Biochemist: This site on the SUI1 domain-containing protein mixes long, charged side chains with a loop of alanine, cysteine and glycine that offers little to grip beyond backbone. How does a 75-residue minibinder fit both kinds of surface?

Target: MSNERLVYSTSSGSQKKESKAKTHSPAAGPTKMRLETKGRGGRAVTVLWNMPFSEADIRSLMKDVQAKKACGATFKDGRIEFQGDICEAVTAYFAEKSLKVVRAGG

Starting binder: SVQQKAIDYFDYAGDDYDENEDFRTLRRLLRRAKRTGTTISTRTLRRYFRRLRDWLRDKGGDNADFFEALLRRLQ

Predicted complex (target, then binder):
């Protein structure tokens, strides 16, 4: 019997086994956001970093924003990259959740 | 427009899902439509978006919700 129960979390009622071993450690916050230009044809992307959230919460945030804005998104190296300039939409989303986000200058 | 959002997504995604033939085919259709200024039929877009959404869901990909959002907008 495998006893590596990836269990015992006090997070939420939907606690599943520990997600990925490739872990993301929550940052100190507040979440920072910046508009950038990516080399794929110079398209705008909205980048979030310094997030004080678990990876599961980050993935849930991505899902919600993608559904609302119909945009692509990736999460890598502690950063979310949303397709396009959606800074206003992200700010509104954070406000709805009573979460802090700061537009960074650089 | 839904077609423009798809064009922008494929420019963003690049080759991320090139293992999927439907993904490659839709990219070519969108690229041609962008270059020629033409509109792909709603029936064709809905077919590809549905197939890609389902494939991404089975793979566990993040962007299945993007295609679902496009489908809702096509109605």
């Amino acid at each position: 019997m495998s006893n590596e129960r990836l269990v015992y979390s006090t997070s939420s009622g939907s606690q599943k086994k520990e997600s990925k071993a490739k872990t993301h450690s929550p940052a100190a916050g507040p979440t920072k956001m910046r508009l950038e230009t990516k080399g794929r044809g110079g398209r705008a992307v909205t980048v979030l970093w310094n997030m004080p959230f678990s990876e599961a919460d980050i993935r849930s945030l991505m899902k919600d924003v993608q559904a609302k804005k119909a945009c692509g998104a990736t999460f890598k190296d502690g950063r979310i990259e949303f397709q396009g300039d959606i800074c206003e939409a992200v700010t509104a989303y954070f406000a709805e959740k009573s979460l802090k986000v700061v537009r960074a200058g650089g | 427009s839904v077609q423009q959002k798809a064009i922008d997504y494929f420019d963003y995604a690049g080759d991320d899902y090139d293992e999927n033939e439907d993904f490659r085919t839709l990219r070519r259709l969108l690229r041609r439509a962008k270059r020629t200024g033409t509109t792909i039929s709603t029936r064709t877009l809905r077919r590809y978006f549905r197939r890609l959404r389902d494939w991404l869901r089975d793979k566990g990909g993040d962007n299945a919700d993007f295609f679902e959002a496009l489908l809702r907008r096509l109605q």

Structural biologist: We can compare each variant with its parent, the best design up to that point. Structures and outcomes alike are computed, with each variant scored on its predicted interface and nothing measured.

Biochemist: What does N63H do, in the binder's fourth helix?

Structural biologist: It scores below the parent. N63 hydrogen-bonds to the target's Q66 and the backbone of A73, whereas the histidine variant cannot be placed reliably. The bulkier ring probably cannot reproduce the amide's geometry, so N63 stays.

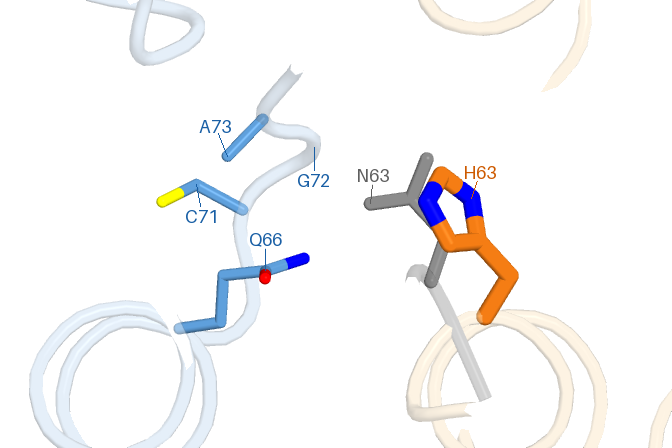
N63H beside target Q66 and A73, with the old side chain gray, the new one orange and target residues blue. These views use one predicted model apiece and draw its polar contacts as dashes; the text counts only contacts that most of the models share.

Biochemist: And D16Y, N63F and R73E together?

Structural biologist: That variant scores below the parent too, and its docking is uncertain. Binder loop residue D16 has no steady contact, but R73, in helix 4, touches target A70 and hydrogen-bonds to the backbone of K68. Glutamate cannot donate that bond, and phenylalanine cannot make those of N63. Either loss could matter.

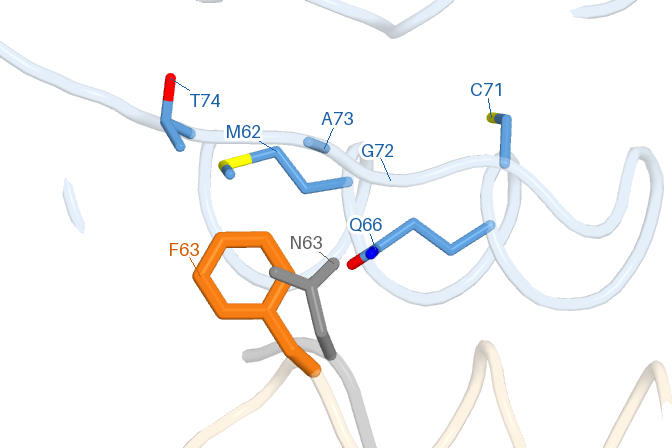
N63F, with the variant overlaid on the parent's pose, near target Q66, G72 and A73.

Biochemist: What about Y9W and A13G in helix 1, with D16S?

Structural biologist: The combination scores below the parent, with no dependable arrangement on the target. Of the original residues, only Y9 makes steady contact, against target G72 and Q83. Tryptophan might crowd that spot and glycine might loosen the helix, but their effects cannot be separated.

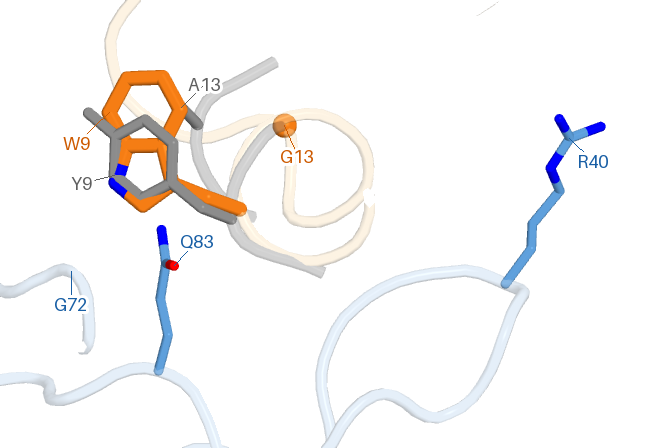
Y9W and A13G with target R40, G72 and Q83.

Biochemist: How does Y12I fare, in the same helix?

Structural biologist: It scores below the parent. Y12 lies against target V45, G72 and Q83 and hydrogen-bonds to T74. With isoleucine, the binder's position becomes uncertain. A short, branched side chain presumably lacks the ring's reach and flat face, and it offers no hydrogen bond.

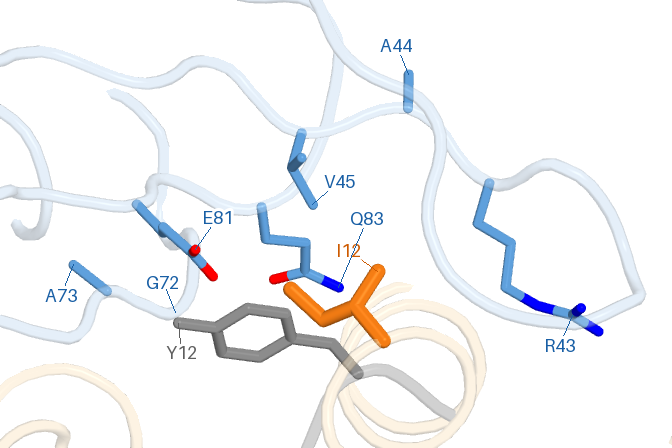
Y12I among target V45, G72 and Q83.

Biochemist: And next door, A13V alone?

Structural biologist: This scores below the parent and gives no trustworthy model of the complex. A13 has no steady target contact, so contacts don't explain it. Valine is bulkier and less suited to a helix, which may disturb the neighboring binder residues.

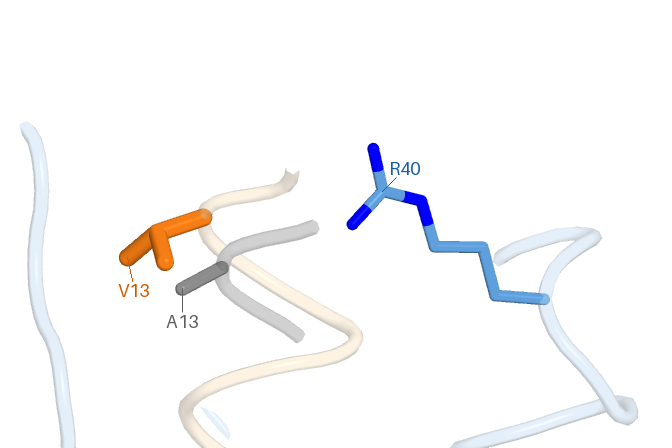
A13V with target R40.

Biochemist: Suppose we combine D8H, A13Y and N63H.

Structural biologist: The result scores below the parent and cannot be positioned with confidence. D8, in helix 1, forms a salt bridge with target R43 and a backbone hydrogen bond to Q83. Histidine removes the negative charge, but N63H is unfavorable alone, so this says little about the other mutations.

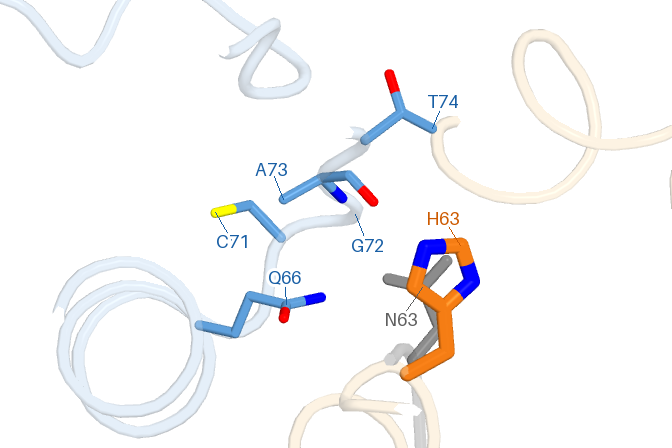
N63H, with the variant superimposed on the parent's pose, near target Q66, A73 and T74.

Biochemist: What of Y9H, A13W and F66Y?

Structural biologist: Together they score below the parent, and no clear binding mode emerges. F66, in helix 4, rests on target A70 and C71, where an added hydroxyl may be hard to bury. The smaller ring at binder position 9 or the bulk at 13 could equally be responsible. The starting design remains the parent.

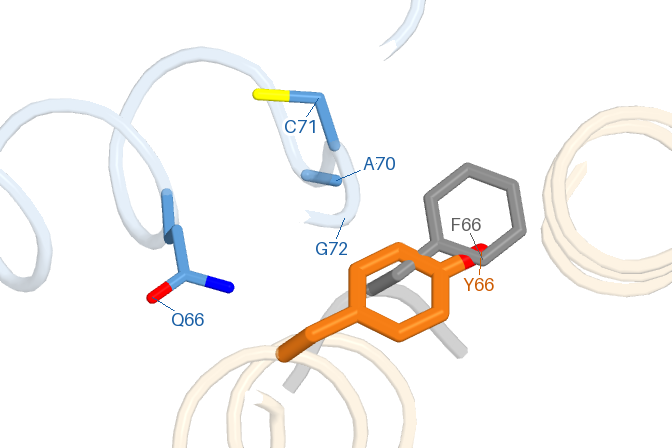
F66Y beside target A70, C71 and G72.

Biochemist: What happens with Y12W?

Structural biologist: It scores above the parent and is carried forward. Tryptophan keeps tyrosine's contacts with target G72 and Q83, gives up V45, and lies against A73 and T74. A hydrogen bond to target E81 replaces the one to T74. The broader ring seems to cover this stretch of loop and strand better, consistent with isoleucine's poor showing.

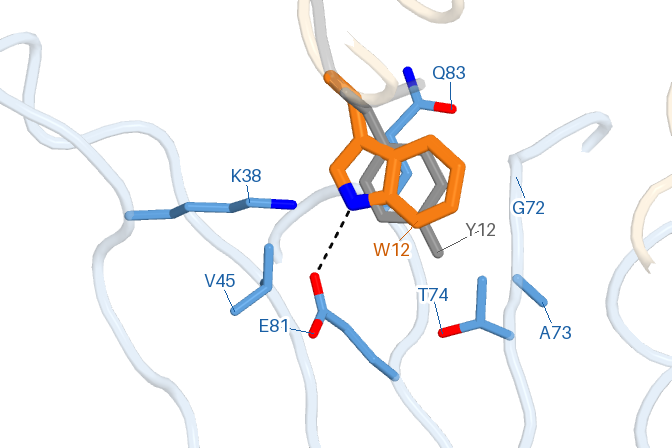
Y12W with target G72, A73, T74, E81 and Q83.

Biochemist: And F66W, on that new parent?

Structural biologist: It scores far below. Phenylalanine sits against target A70 and C71, while the tryptophan variant has no reliable placement. I infer that space over this loop is tight. Enlarging an aromatic side chain can suit one position and overfill another.

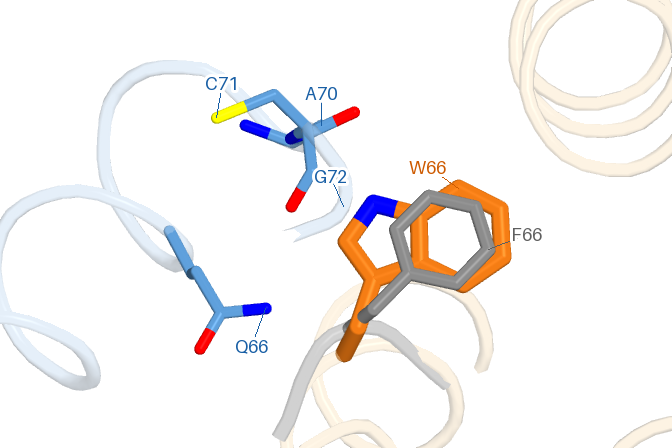
F66W near target Q66, A70 and C71.

Biochemist: How about D65L, also in helix 4?

Structural biologist: Leucine scores below the parent. D65 only grazes K63 and Q66 on the target's helix, and leucine settles against K63. That closer contact brings no benefit, perhaps because a hydrocarbon side chain offers nothing to the polar groups nearby.

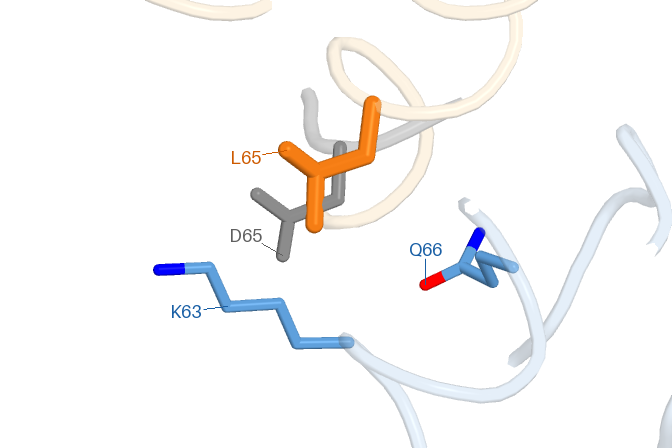
D65L with target K63 and Q66.

Biochemist: And D65N at the same position?

Structural biologist: That scores far above the parent and replaces it. Where aspartate only brushes them, asparagine rests against target K63 and Q66, and it hydrogen-bonds to Q66. The amide is about the size of the carboxylate but can donate a hydrogen bond, which may explain its advantage over both aspartate and leucine. Elsewhere, binder D62 gains packing against target R59, and binder A69 against target A67. W12 loses its bond to target E81, so that bond appears dispensable.

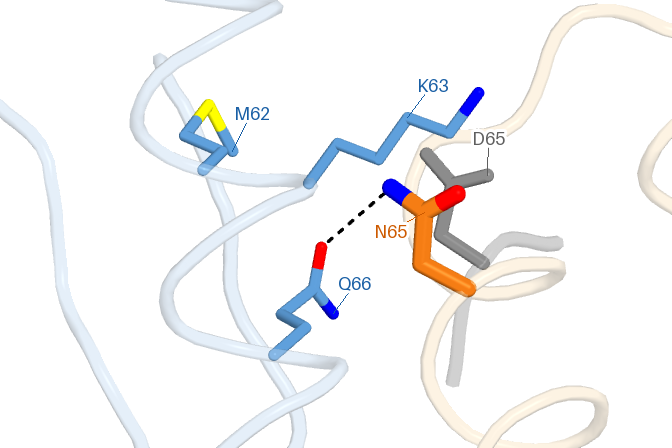
D65N with target M62, K63 and Q66.

Biochemist: With Y12W and D65N in place, what does A69L do?

Structural biologist: It scores far below the parent. The methyl group of A69, in helix 4, nestles against target A67 and A70. With leucine, the prediction finds no convincing fit. The two chains probably approach too closely here to admit a larger side chain.

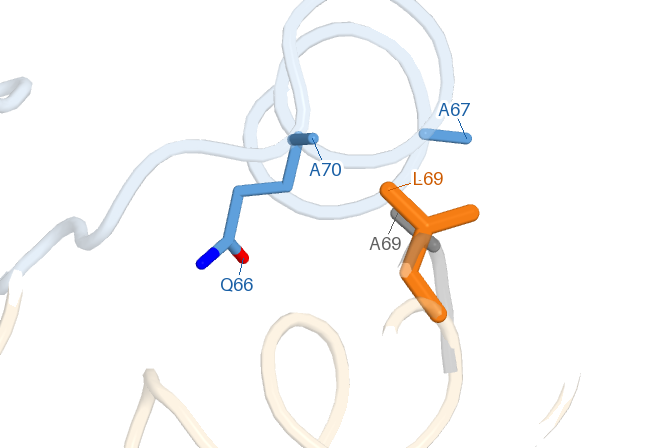
A69L beside target Q66, A67 and A70.

Biochemist: What about K5A, early in helix 1?

Structural biologist: It scores about level with the parent. K5 touches target A70, and alanine makes no lasting contact, so that touch seems to contribute little. The parent keeps K5.

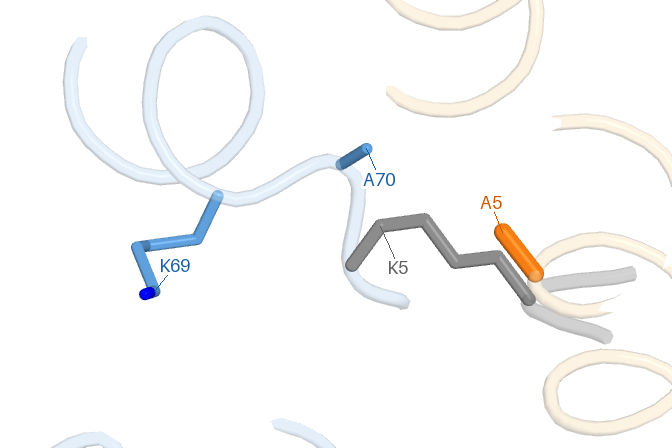
K5A near target K69 and A70.

Biochemist: And W12S?

Structural biologist: Serine scores below the parent. Tryptophan spans target G72, A73, T74 and Q83, whereas serine merely skims R43 and Q83. Binder F66 picks up target G72, but D8 loses its backbone hydrogen bond to target Q83, and D62 its packing against target R59. The large ring may help seat both helices, and it stays.

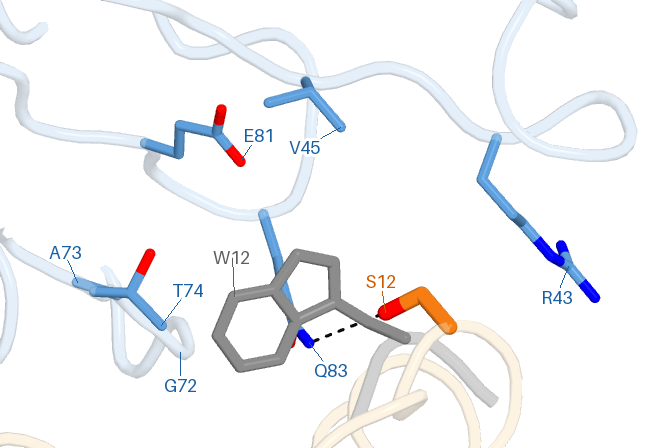
W12S with target R43, G72, A73, T74 and Q83.

Biochemist: What does T42P do in helix 3?

Structural biologist: Variant and parent score about the same. Neither threonine nor proline makes steady contact with the target. Binder D11 gains packing against target R43, without evident benefit. Proline often disrupts helices, yet it seems tolerated here. It is not carried forward.

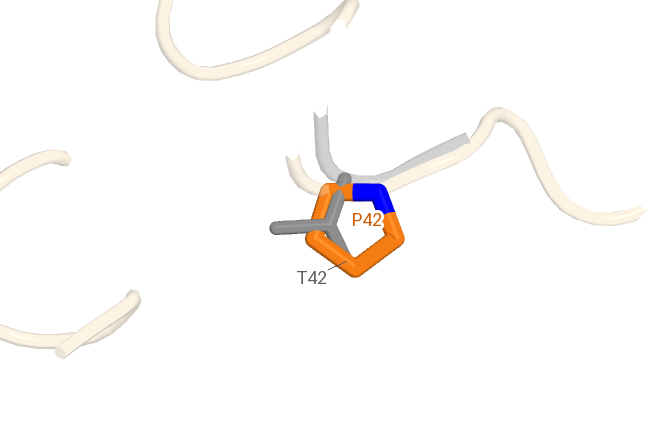
T42P, with no target residue close enough to draw.

Biochemist: How does N63M compare?

Structural biologist: It scores far below the parent. Methionine touches target G72 but forfeits asparagine's hydrogen bonds to Q66 and the A73 backbone. Binder W12 also leaves target A73 and T74 and meets R43. Binder Y9 gains contact with target Q83, while D62 loses its packing against target R59. Together with the histidine result, this suggests that the small amide aligns the interface in a way nonpolar contact cannot.

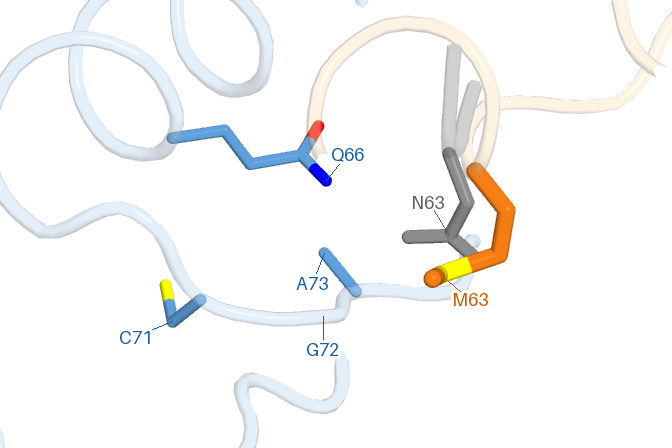
N63M beside target Q66, G72 and A73.

Biochemist: And F23Y, D58R and G61D together?

Structural biologist: They score above the parent, and all are kept. They lie in helix 2, helix 3 and the loop before helix 4, respectively. None contacts the target steadily before or after, so contacts leave the gain unexplained. An effect on the binder's fold or charge distribution is possible, but no single mutation can take the credit.

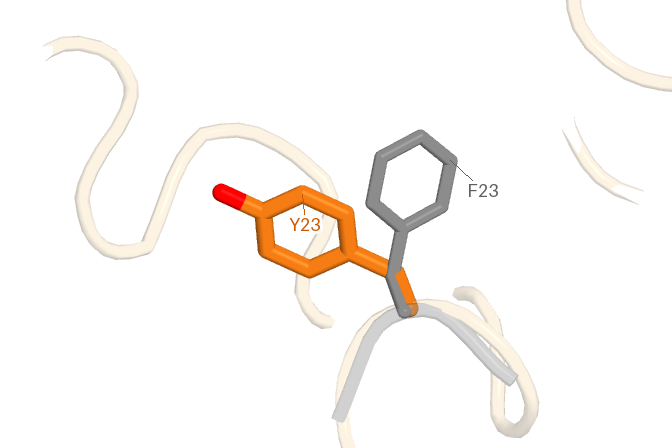
F23Y, with no target residue near enough to show.

Biochemist: Which design comes out best overall?

Structural biologist: The one carrying Y12W, F23Y, D58R, G61D and D65N. It scores far above the start, and its interface is predicted with confidence.

Its sequence: SVQQKAIDYFDWAGDDYDENEDYRTLRRLLRRAKRTGTTISTRTLRRYFRRLRDWLRRKGDDNANFFEALLRRLQ

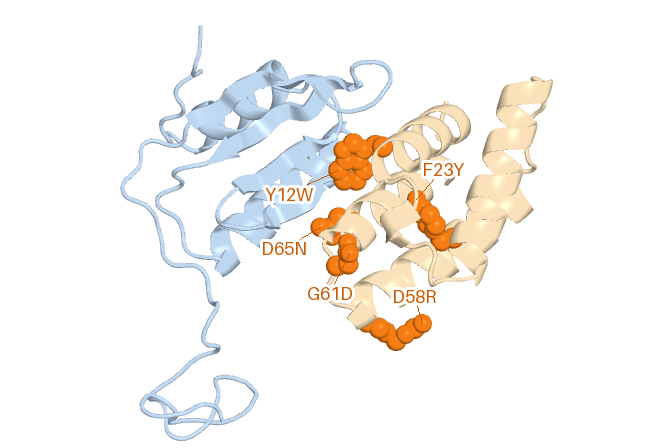
The whole final complex, with the target pale blue, the binder pale orange and side chains that differ from the start as orange spheres.

Biochemist: So what does this target want from a binder?

Structural biologist: The predictions favor two helices fitted around the target's A70 to G72 loop. On helix 1, they favor a broad aromatic at position 12, with tryptophan covering target G72, A73, T74 and Q83. Beside it, binder Y9 rests on G72 and the D8 backbone bonds to Q83, though neither is varied alone.

On helix 4, they favor small amides: N63 for target Q66 and the A73 backbone, and N65 for target K63 and Q66. Nonpolar contacts appear to need careful sizing, with phenylalanine at 66 over target A70 and C71, and alanine at 69 against target A67 and A70. At the edges, binder D62 forms a salt bridge with target R59, and binder R73 bonds to the target backbone at A67 and K68, although no variant isolates their contributions.

The predictions argue against adding bulk at binder positions 66 and 69, putting valine at 13 or leucine at 65, removing the ring at 12, or trading the hydrogen bonds of N63 for nonpolar contact.